# Nanobody design against a Halorubellus universal stress protein

The starting design is a 126-residue nanobody (VHH) that rests all three CDR loops and part of its framework against a universal stress protein from Halorubellus. All structures and binding outcomes here are computed predictions, and none has been measured experimentally.

Target sequence: MPERVLVPFDGSPLSRRALEWTATEFPDSTAVVLYVIDQQHDETASEGWGDHPGEWEDWLDDREDHARDLFDDARAIADAHGAEIDTAVGIGRVTTEILDAIDTFDVGLVAIGLHGRTRFVEILPGETAGAVMRKSPVPVVIVRNPPAV

Starting design: DVQLVESGGGLVQAGGSLRVSCAASGRTLIILLMGWFRQAPGKEREFVAAINSNGSSTYYADSVKGRFTISRDSAKNTVYLQMNSLKPEDTAVYYCAAIAPRSDILLITGDFALYWGQGTQVTVSS

The two are predicted to dock like this:
């Protein structure tokens, strides 16, 4: 029985489902909800910061607002299932930050959605889920859409 | 409540090297991003380099790529900028910057703050 379960969370349907699954299956565990600001897909990282000092401030404000919205969603899900969560933010490559968080927060399991966005082939894991599955030092549960009711 | 102190600035000949450092102190459990900006006389402050909390991701402005290296000593909460092959146009005040949660608790609420150091002068003579 893991004490803490890592739930990478970007607000996508599968990330929300992974949190619901965690709250249902591990009611005594704390879900560590991790949002990663993805440098690789964030055009404002190095170049977007430019030569203007306010660029980091504006970028940070935008990312702070987004993180707050995501964590409000995560808390609503957790409250609906009577689960406890902690929230965390990383900045960097998504897979690297997820793997680092396993050690940082001493988690015993990762619950991750099959993919964060729709892929043209729905049975294949997304780049993040695939890499975490291959590299994780702890069990990984990959959460996918259930059949329609 | 994060304080950033730069050191290591100075005068150096073109083609030379210099290492500046930034030590973070105060009540911080997590510093998400630390980095360097610079401001030359009469110019806007510009991004130079940054490094994330675990050192796995580094970011560089195009003008310094291949010449500057950012690194981090997490045990001391210190960031270094190794500046090689220095040019006169690298002359500037170099400012340390850090992004950290506003709260000192492990709970991250999405509230972040940007902290600045006082700056250290780097002068590259021809």
């Amino acid at each position: 029985m893991p004490e803490r379960v890592l739930v990478p969370f970007d607000g996508s349907p599968l990330s929300r489902r992974a949190l619901e699954w965690t709250a249902t299956e591990f009611p005594d565990s704390t879900a560590v909800v991790l949002y990663v600001i993805d440098q690789q897909h964030d055009e404002t990282a190095s170049e977007g910061w430019g030569d203007h000092p306010g660029e980091w401030e504006d970028w940070l404000d935008d990312r702070e607002d987004h993180a707050r919205d995501l964590f409000d969603d995560a808390r609503a899900i957790a409250d609906a299932h009577g689960a406890e969560i902690d929230t965390a933010v990383g900045i960097g490559r998504v897979t690297t930050e997820i793997l680092d968080a396993i050690d940082t927060f001493d988690v015993g399991l990762v619950a991750i959605g099959l993919h964060g966005r729709t892929r043209f082939v729905e049975i294949l894991p997304g780049e993040t889920a695939g890499a975490v599955m291959r590299k994780s030092p702890v069990p990984v549960v990959i959460v996918r859409n259930p059949p329609a009711v | 409540d994060v304080q950033l102190v730069e050191s290591g600035g100075g005068l150096v000949q073109a083609g030379g090297s210099l290492r500046v450092s930034c030590a973070a102190s105060g009540r911080t459990l997590i510093i998400l991003l630390m980095g360097w900006f610079r401001q030359a006389p009469g110019k806007e402050r510009e991004f130079v380099a940054a490094i994330n909390s675990n050192g796995s991701s580094t970011y560089y402005a195009d003008s310094v790529k291949g010449r500057f290296t950012i690194s981090r000593d997490s045990a001391k909460n210190t960031v270094y900028l190794q500046m090689n092959s220095l040019k006169p146009e690298d002359t500037a005040v170099y400012y340390c910057a850090a992004i950290a949660p506003r709260s000192d608790i492990l709970l991250i609420t999405g509230d972040f703050a940007l902290y600045w150091g006082q700056g250290t002068q780097v002068t590259v003579s021809s």

Numbering runs sequentially along each chain and follows no antibody scheme. Binder L33, F37, F47, Y59 and I99 gather around target W49 and W56. In CDR2, N52, N54 and S56 hydrogen-bond to target E97, while F112 of CDR3 lies against target L60, E64 and V89.

Each trial mutates the template, meaning the best binder so far, and is compared with it.

## Trial 1

Binder L29, in CDR1, has no lasting contact with the target. What does L29->S do?

Result: Predicted binding is improved, and S29 joins the template. Serine makes no steady contact either, but binder E44 now meets target P53, and binder F112 reaches target I37 and R63. The benefit is probably indirect.

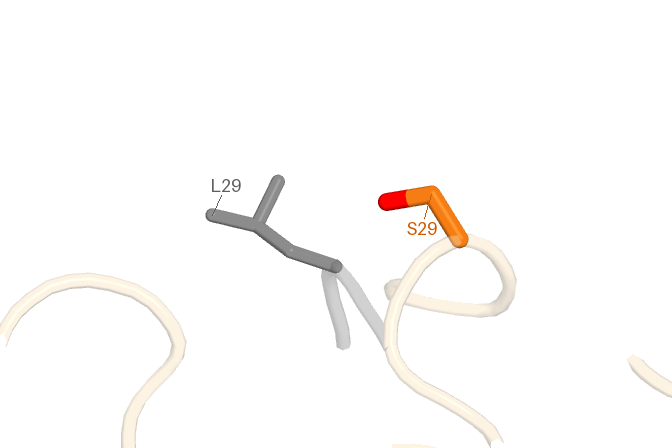
L29->S, with the old side chain gray and the new one orange; target residues, blue in close-ups, are too distant to appear here. Dashes in these pictures mark polar contacts in a single prediction; the description keeps to bonds found in a majority of the models.

## Trial 2

N54 in CDR2 hydrogen-bonds to target E97. How does N54->P fare?

Result: It comes out far behind in the prediction, with no reliable placement on the target. Proline cannot donate that hydrogen bond and restricts the backbone, either of which may disturb the loop.

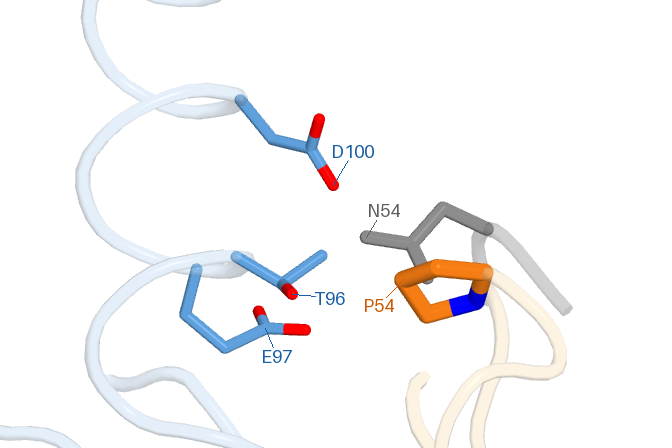
N54->P beside target T96, E97 and D100.

## Trial 3

Binder L32 (CDR1) contacts target V89 and I91, and I99 (CDR3) contacts target W56, W59 and L60. A50 (CDR2) and L107 (CDR3) graze target W49 and T87, respectively. What follows from L32->M, A50->S, I99->L and L107->I?

Result: Predicted binding is greatly reduced, and the binder's position becomes uncertain. These hydrophobic contacts may depend on exact shape, though no single mutation can be blamed.

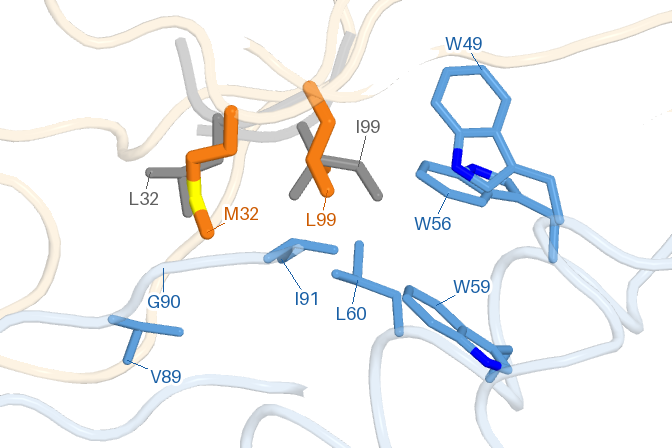
I99->L and L32->M with target W56, W59, L60, V89 and I91.

## Trial 4

L33 in CDR1 sits against target W49, W56 and I91, and Y59 in CDR2 against target Q39 and W49. What is the effect of L33->I with Y59->L?

Result: The variant is far inferior by the score and has no dependable pose. Both mutations reshape the surface facing target W49, so a poorer fit there is plausible.

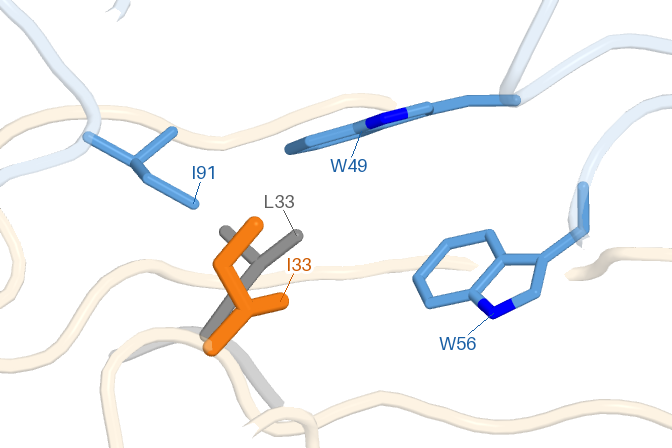
L33->I among target W49, W56 and I91.

## Trial 5

Binder G35 (CDR1) has no steady partner, while N52 (CDR2) hydrogen-bonds to target E97 and the I91 backbone. Binder Y59 and I99 lean on the target's tryptophans. How do G35->L, N52->G, Y59->T and I99->V perform together?

Result: They are predicted to destabilize the complex severely, leaving its arrangement unclear. Lost hydrogen bonds, reduced hydrophobic cover or crowding at binder position 35 could each contribute.

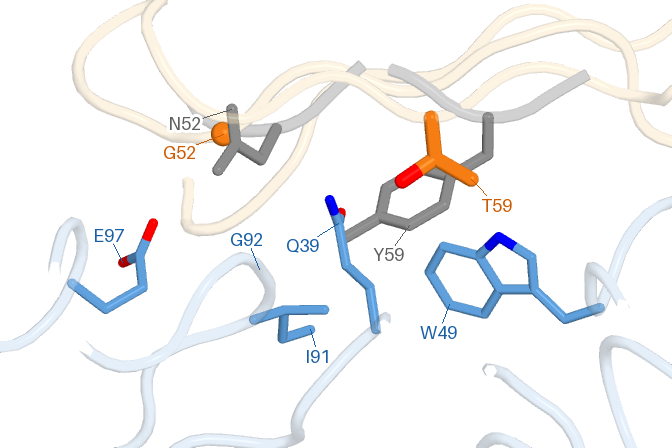
Y59->T and N52->G near target Q39, W49, I91 and E97.

## Trial 6

F112 in CDR3 nestles among target I37, L60, R63, E64 and V89, with a backbone hydrogen bond to E64. What happens with F112->H?

Result: Predicted binding is sharply reduced. Histidine keeps only the contacts with target E64. Binder D111 loses its salt bridge to target R68, although binder L106 reaches target F105. The smaller, more polar ring probably suits this largely hydrophobic site poorly.

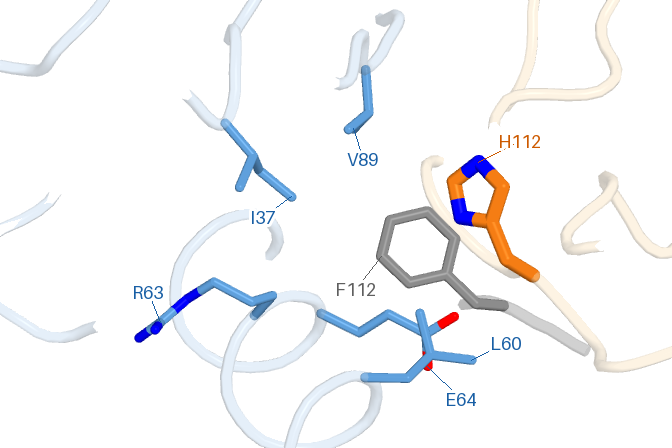
F112->H amid target I37, L60, R63, E64 and V89.

## Trial 7

Binder L33 touches target W49, W56 and I91, and binder N52 bonds to target I91 and E97. In CDR3, I108 makes a backbone hydrogen bond to target T87, and L114 meets target E57. Where do L33->M, N52->G, I108->H and L114->A leave the design?

Result: It falls far behind in the prediction and cannot be placed reliably. As in trial 5, glycine removes the hydrogen-bonding side chain of N52, but its share of the loss is unknown.

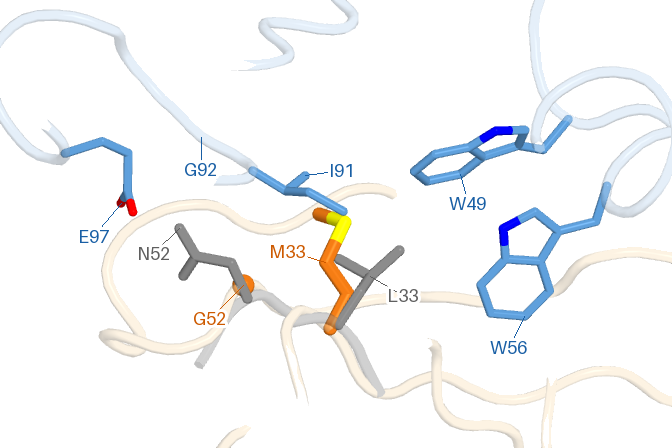
L33->M and N52->G, overlaid on the earlier pose, with target W49, W56, I91 and E97.

## Trial 8

In CDR3, A97 lacks a steady contact, while F112 fills the site around target L60 and V89. What do A97->V and F112->R bring?

Result: Predicted binding is reduced. The pose shifts: V97 touches target W56, R112 holds no lasting contact, and the framework gains target H52 while binder F47 leaves target W49. A charged side chain may fit poorly where phenylalanine sat.

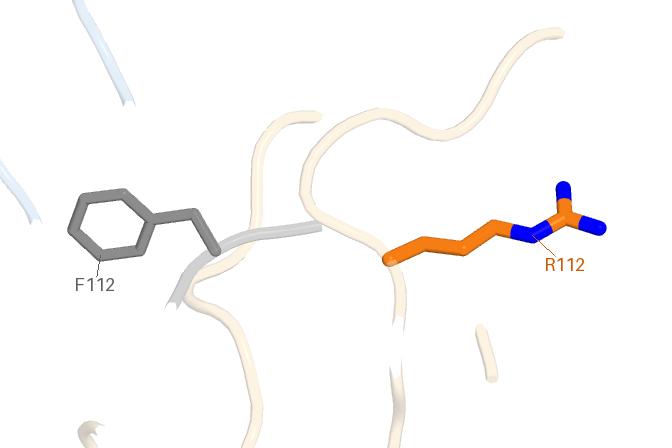
F112->R, with the old binder overlaid on the new pose and no target residue near enough to draw.

## Trial 9

Binder L32 and N52 both contact target I91, and binder F112 lies by target L60. D111 (CDR3) forms a salt bridge with target R68, close to the like-charged target E64. How does the design respond to L32->I, N52->V, D111->H and F112->N?

Result: By the score it is far inferior, and no trustworthy pose emerges. Removing hydrogen bonds, a charge pair and an aromatic contact together probably costs too much.

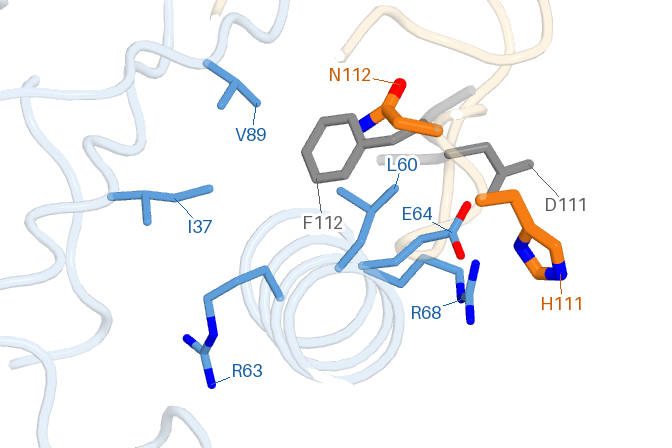
F112->N and D111->H, overlaid on the earlier pose, with target L60, E64, R68 and V89.

## Trial 10

S56 in CDR2 brushes target T96 and E97, while binder I108, D111 and L114 engage target T87, R68 and E57, respectively. What comes of S56->V, I108->L, D111->R and L114->A?

Result: The set is predicted to destabilize the complex greatly, and the pose is uncertain. Repulsion between binder R111 and target R68 is one possible cause.

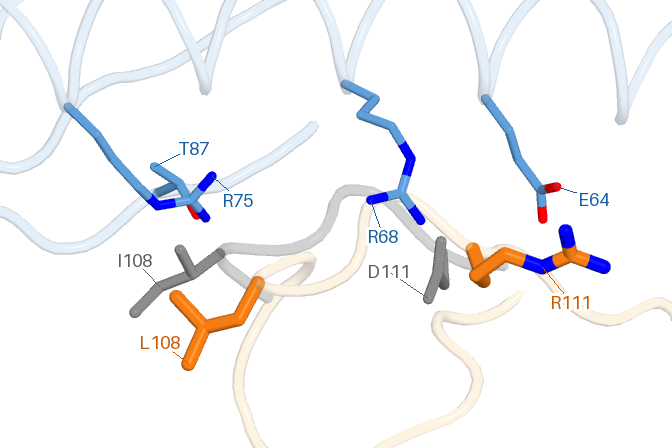
I108->L and D111->R near target E64, R68, R75 and T87.

## Trial 11

In CDR3, L106 has no steady contact, and T109 only skims target R68 and R75. What do L106->S and T109->F do?

Result: The pair comes out ahead in the prediction, and both enter the template. S106 lightly touches target T87, and F109 has no steady partner, so local contacts explain little. The gain may lie in the framework, where R45 and F47 form backbone hydrogen bonds with target H52 and D51, and E46 no longer sits near the like-charged D51. Binder F47 does give up target W49.

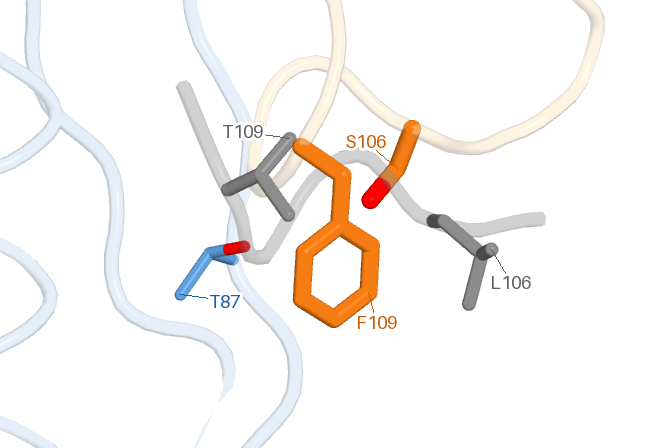
T109->F and L106->S with target T87.

## Trial 12

Within CDR3, D104 and I105 lack steady contacts, L107 grazes target V89, and F112 rests on target L60, E64 and V89. How do D104->P, I105->G, L107->R and F112->L fare?

Result: Predicted binding is reduced. R107 meets target D86 and F105 but approaches the like-charged target R4, and L112 retains only target L60. Repulsion or looser packing might be responsible.

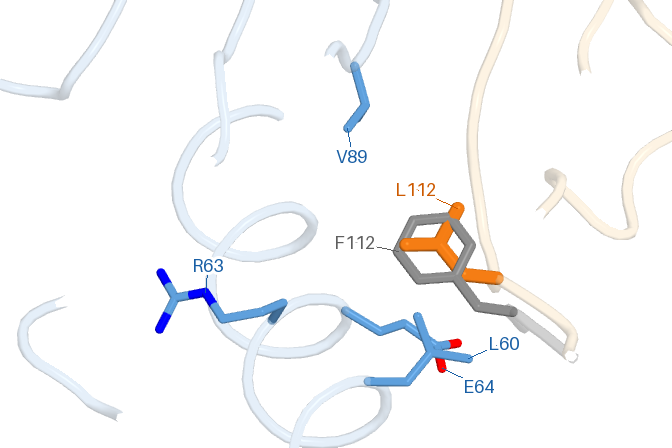
F112->L beside target L60, R63, E64 and V89.

## Trial 13

Y59 in CDR2 lies against target Q39 and W49. What does Y59->R change?

Result: The variant lands far behind in the prediction, without a credible pose. This lone mutation suggests that target W49 favors an aromatic neighbor, consistent with the leucine and threonine variants of trials 4 and 5.

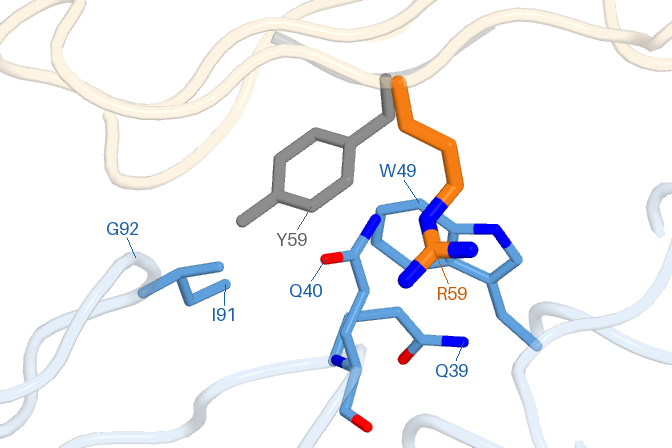
Y59->R, overlaid on the earlier pose, near target Q39, Q40 and W49.

## Trial 14

Binder D104 has no steady partner, and F112 contacts target L60, E64 and V89. What is the outcome of D104->S with F112->L?

Result: Predicted binding is greatly reduced. L112 keeps target L60 and the backbone bond to E64 but loses V89. Binder F47 regains target W49, while binder R45 loses its bond to target H52. Leucine may underfill the site.

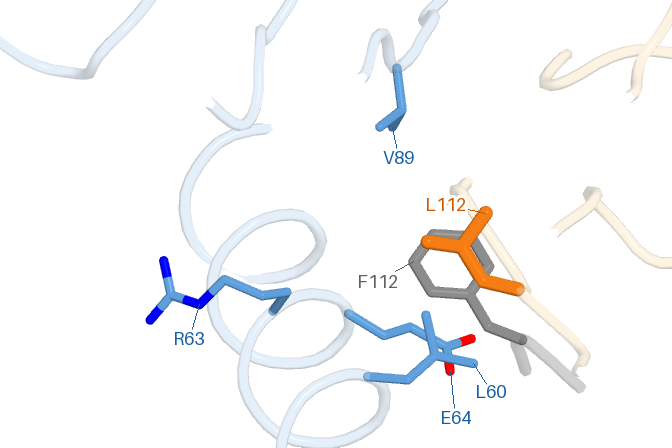
F112->L with target L60, R63, E64 and V89.

## Trial 15

With binder F112 still against target L60, E64 and V89, what does F112->L do alone?

Result: It is far inferior by the score. Leucine keeps the same contacts as in trial 14, and binder F109 reaches target F71, but the framework loses contacts with target H52 and P53. F112->L is therefore sufficient for a large loss in this template, probably because leucine covers less surface.

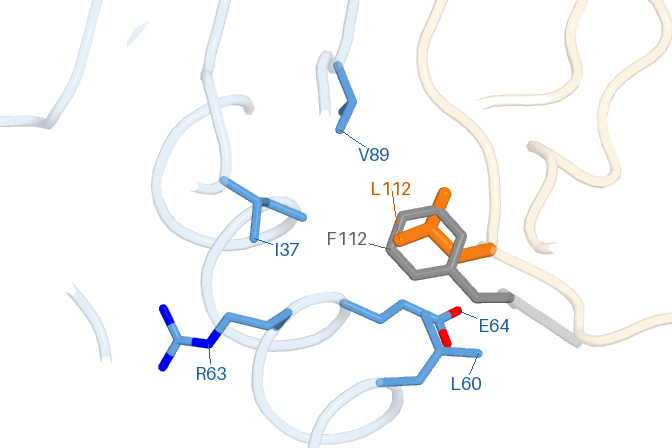
F112->L among target I37, L60, R63, E64 and V89.

## Trial 16

D111 in CDR3 sits near target E64, another negative charge. How does D111->Y turn out?

Result: It is predicted to destabilize the complex strongly. Tyrosine lies against target R68, while framework contacts with target D51 and H52 are lost. Aspartate's attraction to R68 may outweigh the repulsion, although that salt bridge is not seen in every template.

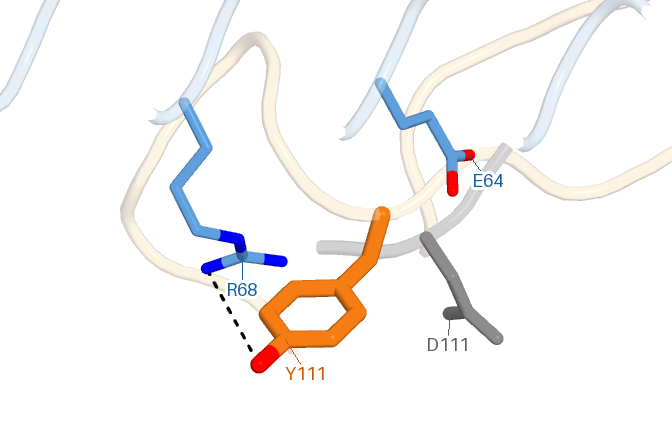
D111->Y beside target E64 and R68.

## Trial 17

In CDR3, P101 has no steady contact, L107 brushes target V89, F112 meets target L60, E64 and V89, and L114 touches target W56. What follows from P101->L, L107->R, F112->L and L114->F?

Result: The variant is superior by the score and becomes the template. F114 spans target W56 and E57, L112 holds target L60 and E64, and R107 grazes target T87 and F105. L101 finds no steady partner, and binder Y59 gains target Q40. The larger F114 or a loop freed of proline may compensate for leucine at 112, but neither is tested alone.

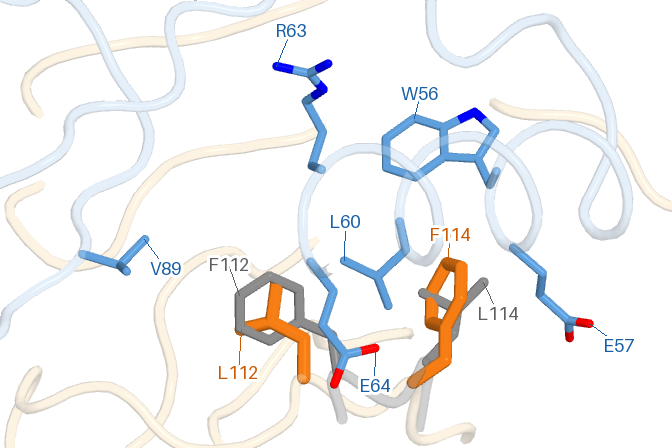
F112->L and L114->F with target W56, E57, L60 and E64.

## Trial 18

I105 in CDR3 makes no lasting target contact. What is the effect of I105->G?

Result: Predicted binding is sharply reduced. Glycine has no steady partner either, so contacts do not explain the loss. It may make the loop too flexible.

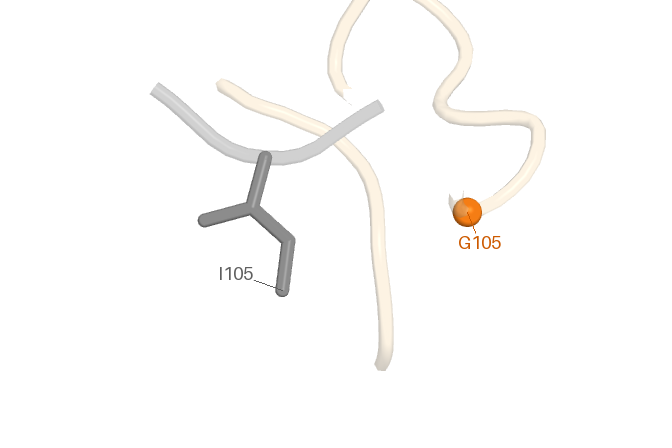
I105->G, with the old binder overlaid on the new pose and no target residue within drawing range.

## The final design

The best design is that of trial 17, far ahead of the start in the prediction and with a confidently modelled interface. It carries L29->S, P101->L, L106->S, L107->R, T109->F, F112->L and L114->F.

Final sequence: DVQLVESGGGLVQAGGSLRVSCAASGRTSIILLMGWFRQAPGKEREFVAAINSNGSSTYYADSVKGRFTISRDSAKNTVYLQMNSLKPEDTAVYYCAAIALRSDISRIFGDLAFYWGQGTQVTVSS

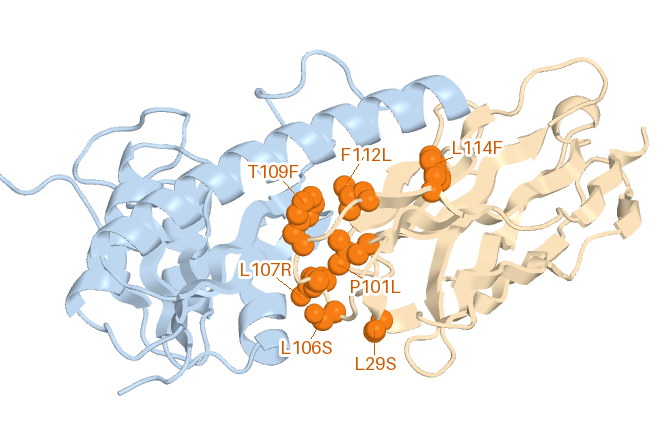
The final complex, with the target pale blue, the binder pale orange and side chains that differ from the start as orange spheres.

## What this target wants

The predictions favor hydrophobic and aromatic cover for target W49, W56, L60 and I91, supplied by binder L32, L33, F37, F47, Y59, I99 and F114. Beside this patch, they favor hydrogen-bond donors at binder N52 and N54, facing target E97 and D100, and aspartate at binder 111, facing target R68.

In the final model, binder F109 covers target A67, F71 and V89, and framework backbone bonds hold target D51 and H52. Binder position 112 does best with a large hydrophobic residue: phenylalanine, or leucine when accompanied by the other mutations of trial 17.

The predictions argue against proline at binder position 54, losing the ring at 59, replacing the acid at 111 and putting polar side chains at 112. They also disfavor glycine at 105, even though that position has no steady contact with the target.